# Recognition of a head-tail adaptor protein by a helical minibinder

A tyrosine on one strand of the Andrewesvirinae head-tail adaptor protein offers a partner both an aromatic ring and a hydroxyl group. Around it lie a tryptophan, leucines and several charged residues. This is the target site for a 73-residue minibinder.

Target sequence: MTQSGLLDRRIELGNIKWVTDDEGFQQQVFVPFAKPWAQIKNSEEPVEINDGKETVTVERVTFKIYYREGITKAMLVRYNKKEYQINGIFNPNFRNEYLILTASTENSRGNIASTGDQNG

Starting binder: SAAARDFAILRRVQRRFRGLSKEQMRESLREVRGELSPAARRLARGYYRRQGEDSDPLDVADFLMSRAEAAAQ

Predicted starting complex, target first:
Amino acid sequence: MTQSGLLDRRIELGNIKWVTDDEGFQQQVFVPFAKPWAQIKNSEEPVEINDGKETVTVERVTFKIYYREGITKAMLVRYNKKEYQINGIFNPNFRNEYLILTASTENSRGNIASTGDQNG
Amino acid sequence: SAAARDFAILRRVQRRFRGLSKEQMRESLREVRGELSPAARRLARGYYRRQGEDSDPLDVADFLMSRAEAAAQ
């Protein structure tokens, strides 16, 4: 029988920092914080935007890891070529044994093009 | 079982990491190495070989704990 609760997927936690080069261009740099092993559970949720005219899917994921200090909701999780925003950090019963990170990313296609050229 | 013992040892070590520097954490892992099973020691050697001797001790502990917990079923 498969071991329930096995933390068998490698994830990466880190921060996004903005740096400005000598020419004034801003660049995002991902600064790694940790690469813990995690159990991953995911689901998808449709979300209406633009007054109900558009529907995007949001992938919601939980990452169960062993307890570790220093994790904040400002961090991102990278896994399987995707980045997830952390929405919550849960320490079950405050026992410092595990952390449950709730995170999400938008899986929608094509919800960006019309806003990029509104100059008036 | 040996795996359950490994897990308990590693969790105790991980709880002690609070407030330690990375070097102190590495020392803590070295101190318990003799208490770990041969299987856990082999996994640790393999991890360092693949990831480097300067690996983050938090990541090493997580790896070993995950494998010990799975094996302790």
């Amino acid at each position: 029988m498969t071991q329930s609760g096995l933390l068998d997927r490698r994830i990466e936690l880190g921060n996004i920092k903005w740096v400005t080069d000598d020419e004034g261009f801003q660049q995002q740099v991902f600064v790694p914080f940790a690469k813990p092993w995690a159990q991953i559970k995911n689901s998808e949720e449709p979300v209406e935007i633009n007054d109900g005219k558009e529907t995007v899917t949001v992938e919601r994921v939980t990452f169960k890891i062993y307890y570790r200090e220093g994790i904040t909701k400002a961090m991102l999780v990278r896994y399987n070529k995707k980045e997830y925003q952390i929405n919550g950090i849960f320490n079950p019963n405050f026992r410092n044994e595990y952390l449950i990170l709730t995170a999400s990313t938008e899986n929608s296609r094509g919800n960006i093009a019309s806003t990029g050229d509104q100059n008036g | 079982s040996a795996a359950a013992r490994d897990f308990a040892i590693l969790r105790r070590v991980q709880r002690r990491f609070r407030g330690l520097s990375k070097e102190q954490m590495r020392e803590s892992l070295r101190e318990v190495r003799g208490e770990l099973s041969p299987a856990a020691r082999r996994l640790a050697r393999g991890y360092y070989r693949r990831q480097g001797e300067d690996s983050d001790p938090l990541d090493v502990a997580d790896f070993l704990m995950s494998r010990a917990e799975a094996a302790a079923q």

All structures and effects on binding described here are computed, and none has been tested experimentally. Each candidate is compared with the baseline, the best design up to that point.

## F7->I

The F7->I substitution reduces predicted affinity for the target. In the binder's first helix, F7 rests against target Y66, whereas the isoleucine candidate has no reliable placement. A branched side chain may replace that aromatic contact poorly.

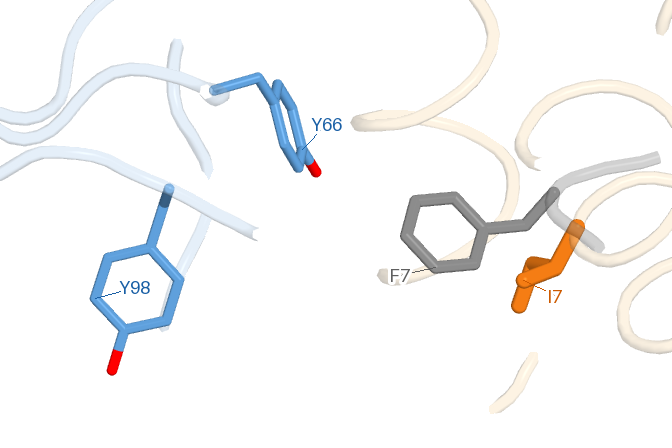
F7->I near target Y66 and Y98, with the old side chain gray, the new one orange and target residues blue. The close-ups each come from a single predicted structure, whose polar contacts are dashed; only those that persist from model to model count as bonds in the text.

## E69->F

With E69->F, the binder likely ranks far below the baseline. Binder E69, in helix 4, hydrogen-bonds to target Y66 and Y98. Phenylalanine leaves the binding mode uncertain, perhaps because its rigid ring fits badly beside those tyrosines.

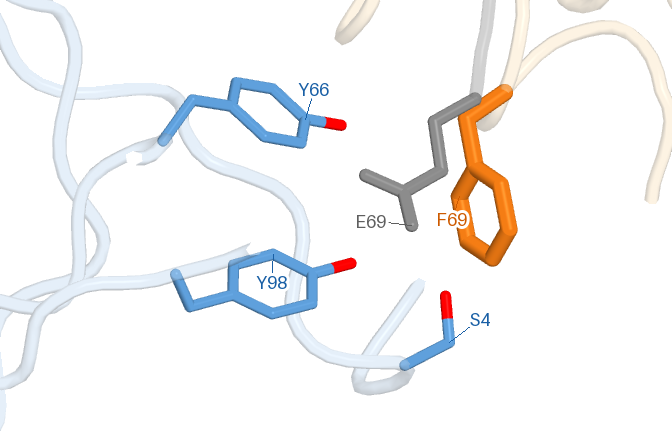
E69->F with target S4, Y66 and Y98.

## D59->A

Here D59->A sharply lowers predicted binding. From helix 4, D59 forms salt bridges with target R10 and R68 and touches K35. The candidate yields no convincing complex, suggesting that this basic patch needs a countercharge.

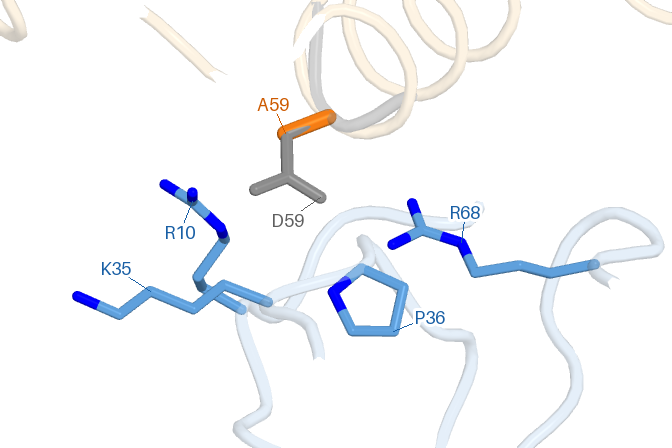
D59->A overlaid on the baseline pose, with target R10, K35, P36 and R68.

## L58->D

With L58->D, the binder is predicted to bind about as tightly. L58, in helix 4, lies against target R68 and hydrogen-bonds to it through the backbone. Aspartate only grazes R68, and binder R18 loses its salt bridge to target E69. These losses leave the tie unexplained, and the baseline stands.

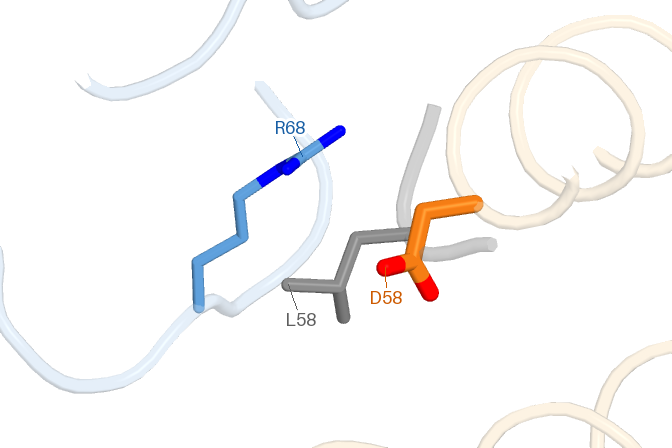
L58->D beside target R68.

## R11->Y and F63->I

Where R11->Y and F63->I are made together, modeled affinity falls steeply. R11 in helix 1 pairs with target E97, and F63 in helix 4 leans on target W37. The edits remove a charge and a ring from those respective contacts, and no dependable pose results. Neither can be blamed alone.

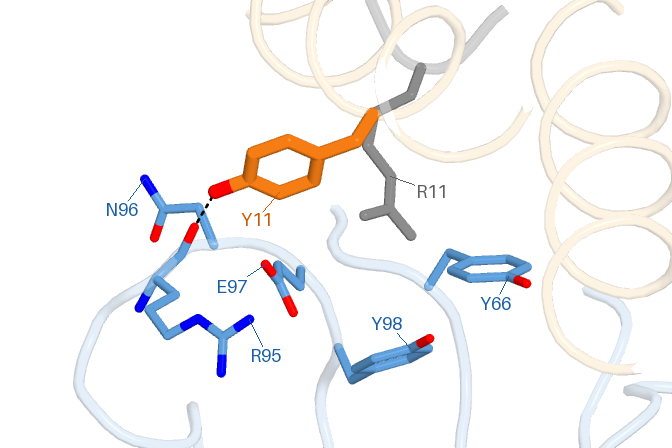
R11->Y with target Y66, R95, N96, E97 and Y98.

## F17->Q

The F17->Q substitution greatly enhances predicted affinity. F17, in a binder loop, has no lasting contact with the target. Glutamine hydrogen-bonds to the backbone of target Y67 and E69 and nestles against the latter, so its amide plausibly anchors one loop to the other.

Elsewhere, binder Q51 gains a hydrogen bond to target R10 and binder S66 meets target Y66, while binder R15 loses its salt bridge to target E97. This candidate becomes the baseline.

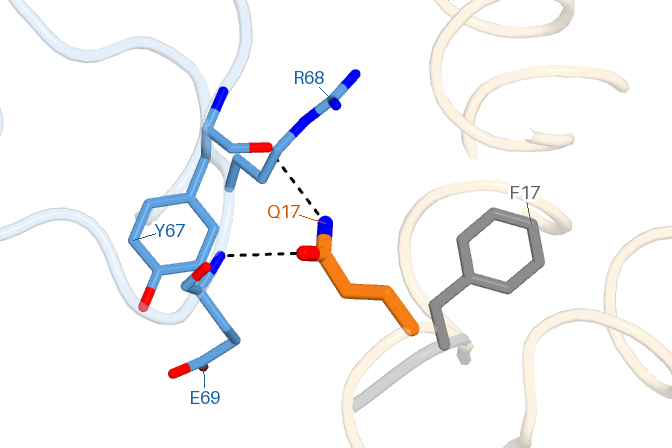
F17->Q with target Y67, R68 and E69.

## D59->L

With D59->L, the binder likely ranks far below the baseline. Leucine approximates aspartate's shape but cannot form its salt bridges to target R10 and R68, and the candidate has no reliable pose. Charge again seems to be what is missing.

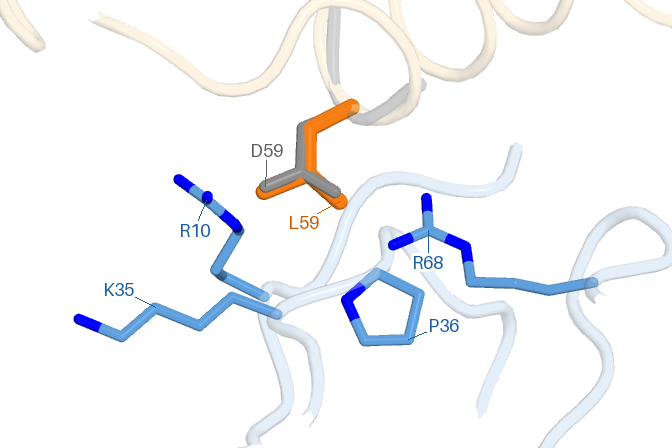
D59->L overlaid on the baseline pose, with target R10, K35, P36 and R68.

## M65->Y

Here M65->Y strongly lowers computed binding. M65, in helix 4, presses against target Y66 and makes a backbone hydrogen bond to it. Tyrosine leaves the complex unresolved, possibly because a stiff ring cannot adapt as methionine does.

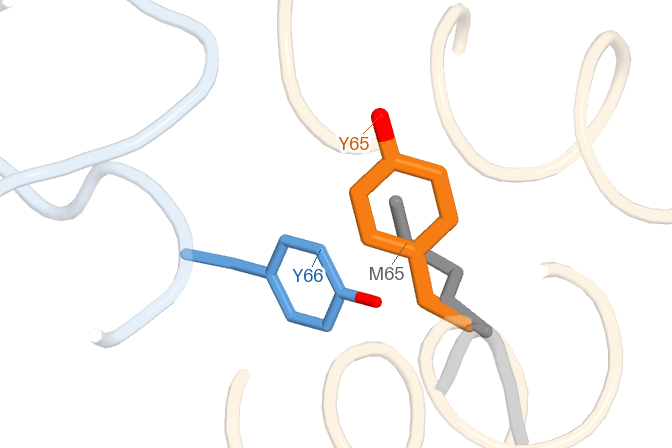
M65->Y beside target Y66.

## L58->I

With L58->I, the binder appears in the model to bind less tightly. Both isomers contact target R68, so the contacts do not explain the decline. Branching next to the backbone may suit this helix less well.

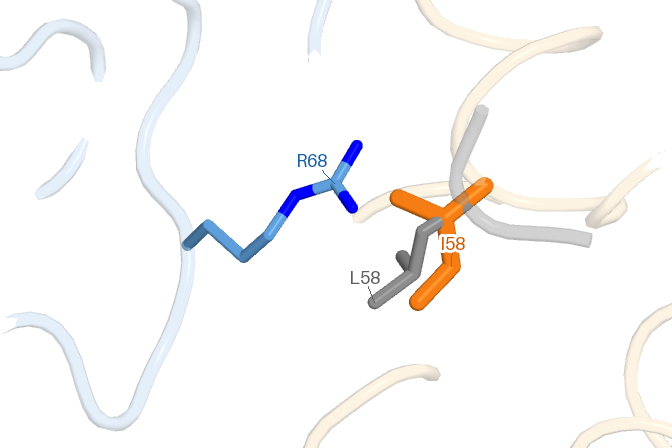
L58->I beside target R68.

## D62->I

Where D62->I is made, expected affinity plunges. D62, in helix 4, sits against target Y66 and forms a salt bridge with R68. Isoleucine gives no trustworthy pose, consistent with the arginine favoring a second acidic partner.

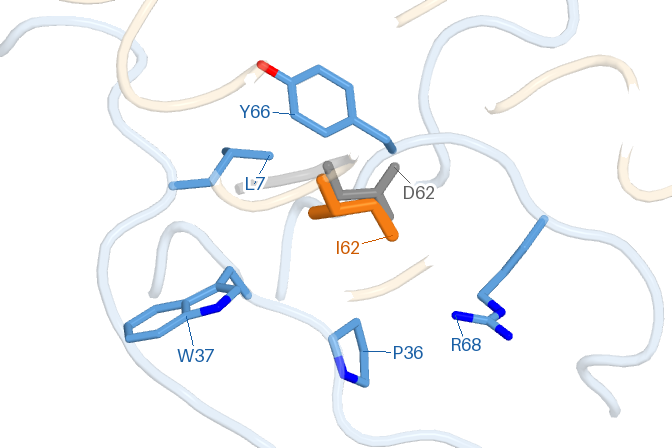
D62->I with target L7, P36, W37, Y66 and R68.

## L58->E

The L58->E substitution reduces predicted affinity. Glutamate keeps the contact with target R68 and adds a salt bridge and a backbone hydrogen bond, while binder R15 again pairs with target E97. However, binder Q17 loses its hydrogen bonds to the backbone of target Y67 and E69, along with its packing there. That loss may outweigh the new ion pairs.

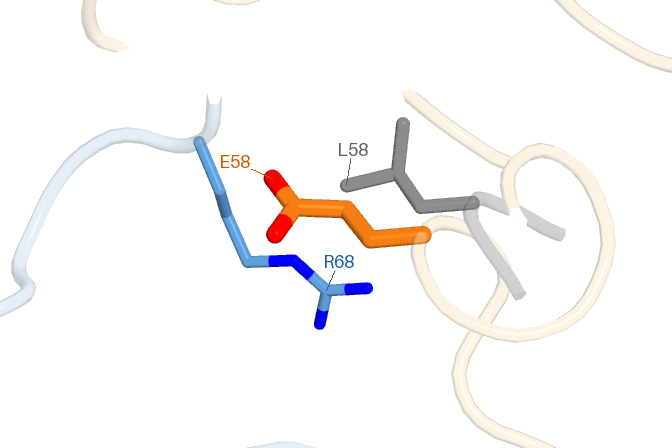
L58->E beside target R68.

## S66->F

With S66->F, the binder likely ranks above the baseline. S66, in helix 4, touches and hydrogen-bonds to target L7 and Y66. Phenylalanine instead spreads across target L7, D8 and W37, presumably burying more surface.

Binder D59 trades its salt bridge with target R10 for contacts with A34 and the K35 backbone, and binder R15 regains its pairing with target E97. Binder R18 and Y47 lose their packing against target E69 and W37, respectively. The edit is carried forward.

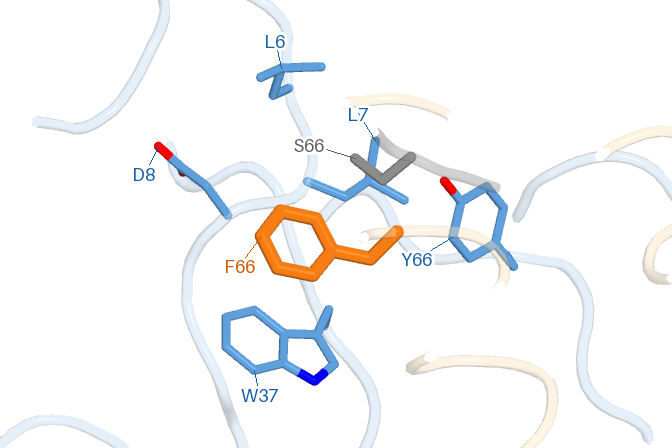
S66->F with target L6, L7, D8, W37 and Y66.

## E69->I

Here E69->I keeps predicted binding roughly steady. Isoleucine retains glutamate's contact with target L6 but gives up its hydrogen bond to Y66, which therefore seems dispensable in this setting.

Binder R11 shifts to touch target Y66 and bond to the E97 backbone, and binder G19 bonds to target E69. These gains may offset hydrogen bonds lost by binder R15 and M65. The baseline keeps glutamate.

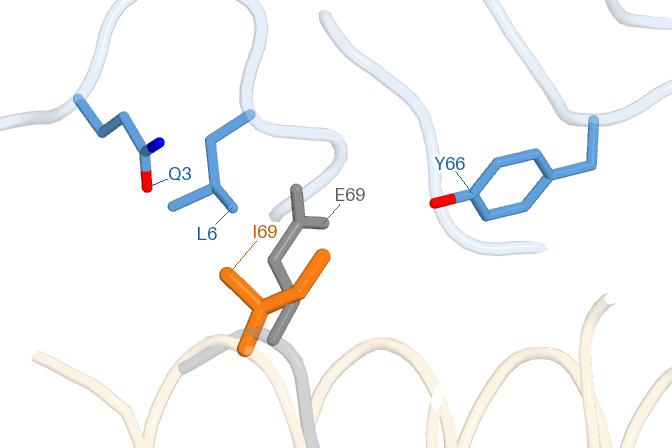
E69->I with target Q3, L6 and Y66, the earlier binder overlaid on the new pose.

## L58->I in the F66 background

With L58->I, this binder is predicted to bind far less tightly. Isoleucine still touches target R68 but lacks the backbone hydrogen bond that leucine makes in this baseline. That may be why the penalty is larger than before.

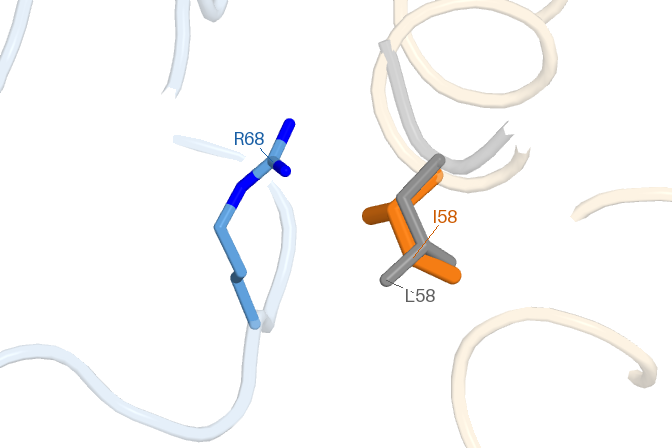
L58->I next to target R68.

## D59->G and F66->Q

Where D59->G and F66->Q are combined, computed affinity drops sharply. D59 engages target A34, K35 and R68, while F66 covers target L7, D8 and W37. The candidate cannot be placed with confidence. Earlier edits make the loss of D59 a suspect, but the two effects are not separated.

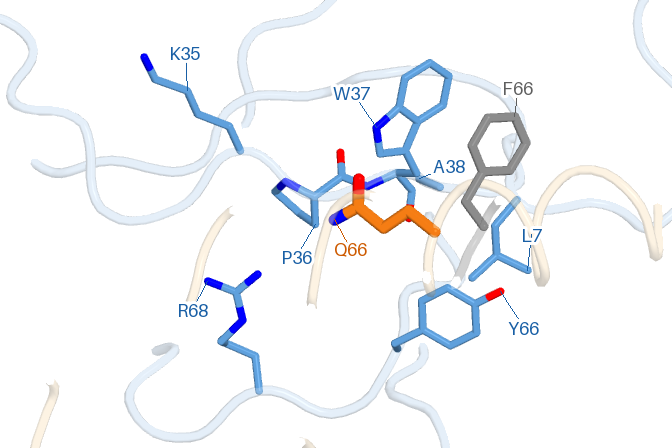
F66->Q overlaid on the baseline pose, with target L7, K35, P36, W37, A38, Y66 and R68.

## D59->K and E69->H

The D59->K and E69->H substitutions greatly reduce predicted affinity. Lysine puts a positive charge where aspartate pairs with target R68, and histidine replaces the glutamate that meets target L6 and Y66. No clear binding mode emerges. Repulsion is a plausible cause, although histidine's share is unknown.

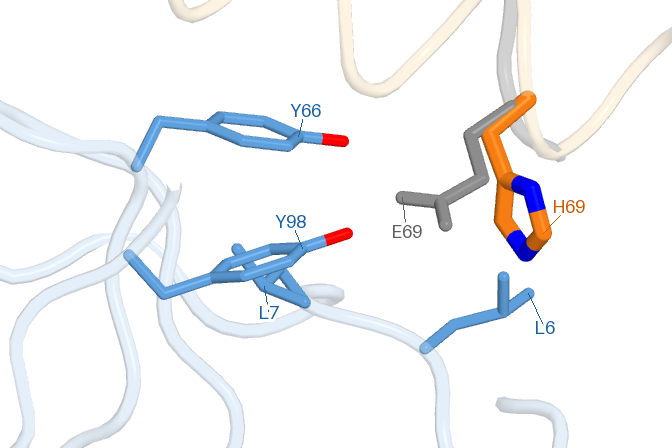
E69->H overlaid on the baseline pose, with target L6, L7, Y66 and Y98.

## Q14->L and F66->S

With Q14->L and F66->S, the binder likely ranks above the baseline. Q14, in helix 1, lies against target Y67 and hydrogen-bonds to the backbone of Y67 and N96, whereas leucine only brushes Y66 and Y67. The restored serine exchanges phenylalanine's broad coverage for a hydrogen bond to the target L7 backbone, still touching W37. Binder R11 loses its packing against target E97.

The contacts do not readily explain the gain, though leucine may stabilize the helix. This comparison does not separate the edits, and both are kept.

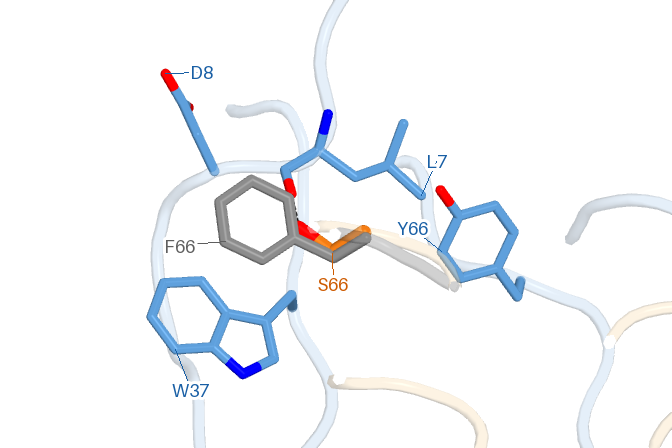
F66->S with target L7, D8, W37 and Y66.

## The resulting design

The best design is this last candidate, which differs from the start by Q14->L and F17->Q. It ranks far above the start in predicted binding, and its interface is modeled with confidence.

Final binder: SAAARDFAILRRVLRRQRGLSKEQMRESLREVRGELSPAARRLARGYYRRQGEDSDPLDVADFLMSRAEAAAQ

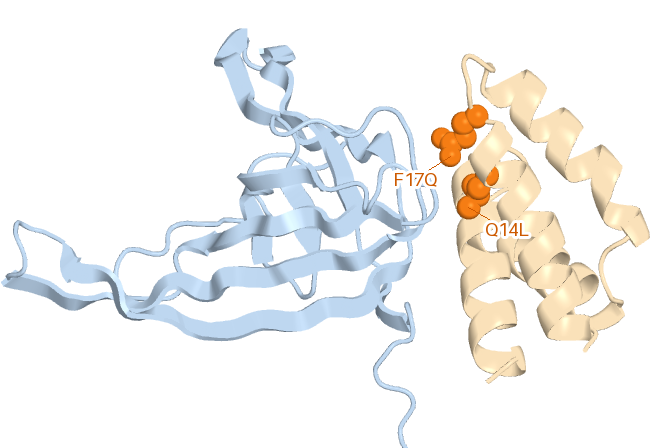
The final complex, with the target pale blue, the binder pale orange and side chains that differ from the start as orange spheres.

## What this target wants

The predictions favor an interface carried by binder helix 4. Acidic D59 and D62 serve target R68, with leucine at position 58 alongside, where aspartate is also tolerated. Flexible M65 and, from helix 1, aromatic F7 meet target Y66. F63 lies against target W37, although it is never tested alone. In the binder loop, glutamine at position 17 supplies an amide for the target backbone.

Other binder positions allow more choice. Position 66 accommodates serine or phenylalanine, and the best combination pairs serine with leucine at 14. Position 69 accepts glutamate or isoleucine.

The predictions disfavor nonpolar replacements at binder positions 59 and 62, isoleucine at 7 or 58, tyrosine at 65 and phenylalanine at 69. They also argue against a salt bridge from position 58 that comes at the expense of Q17's hold on the target loop.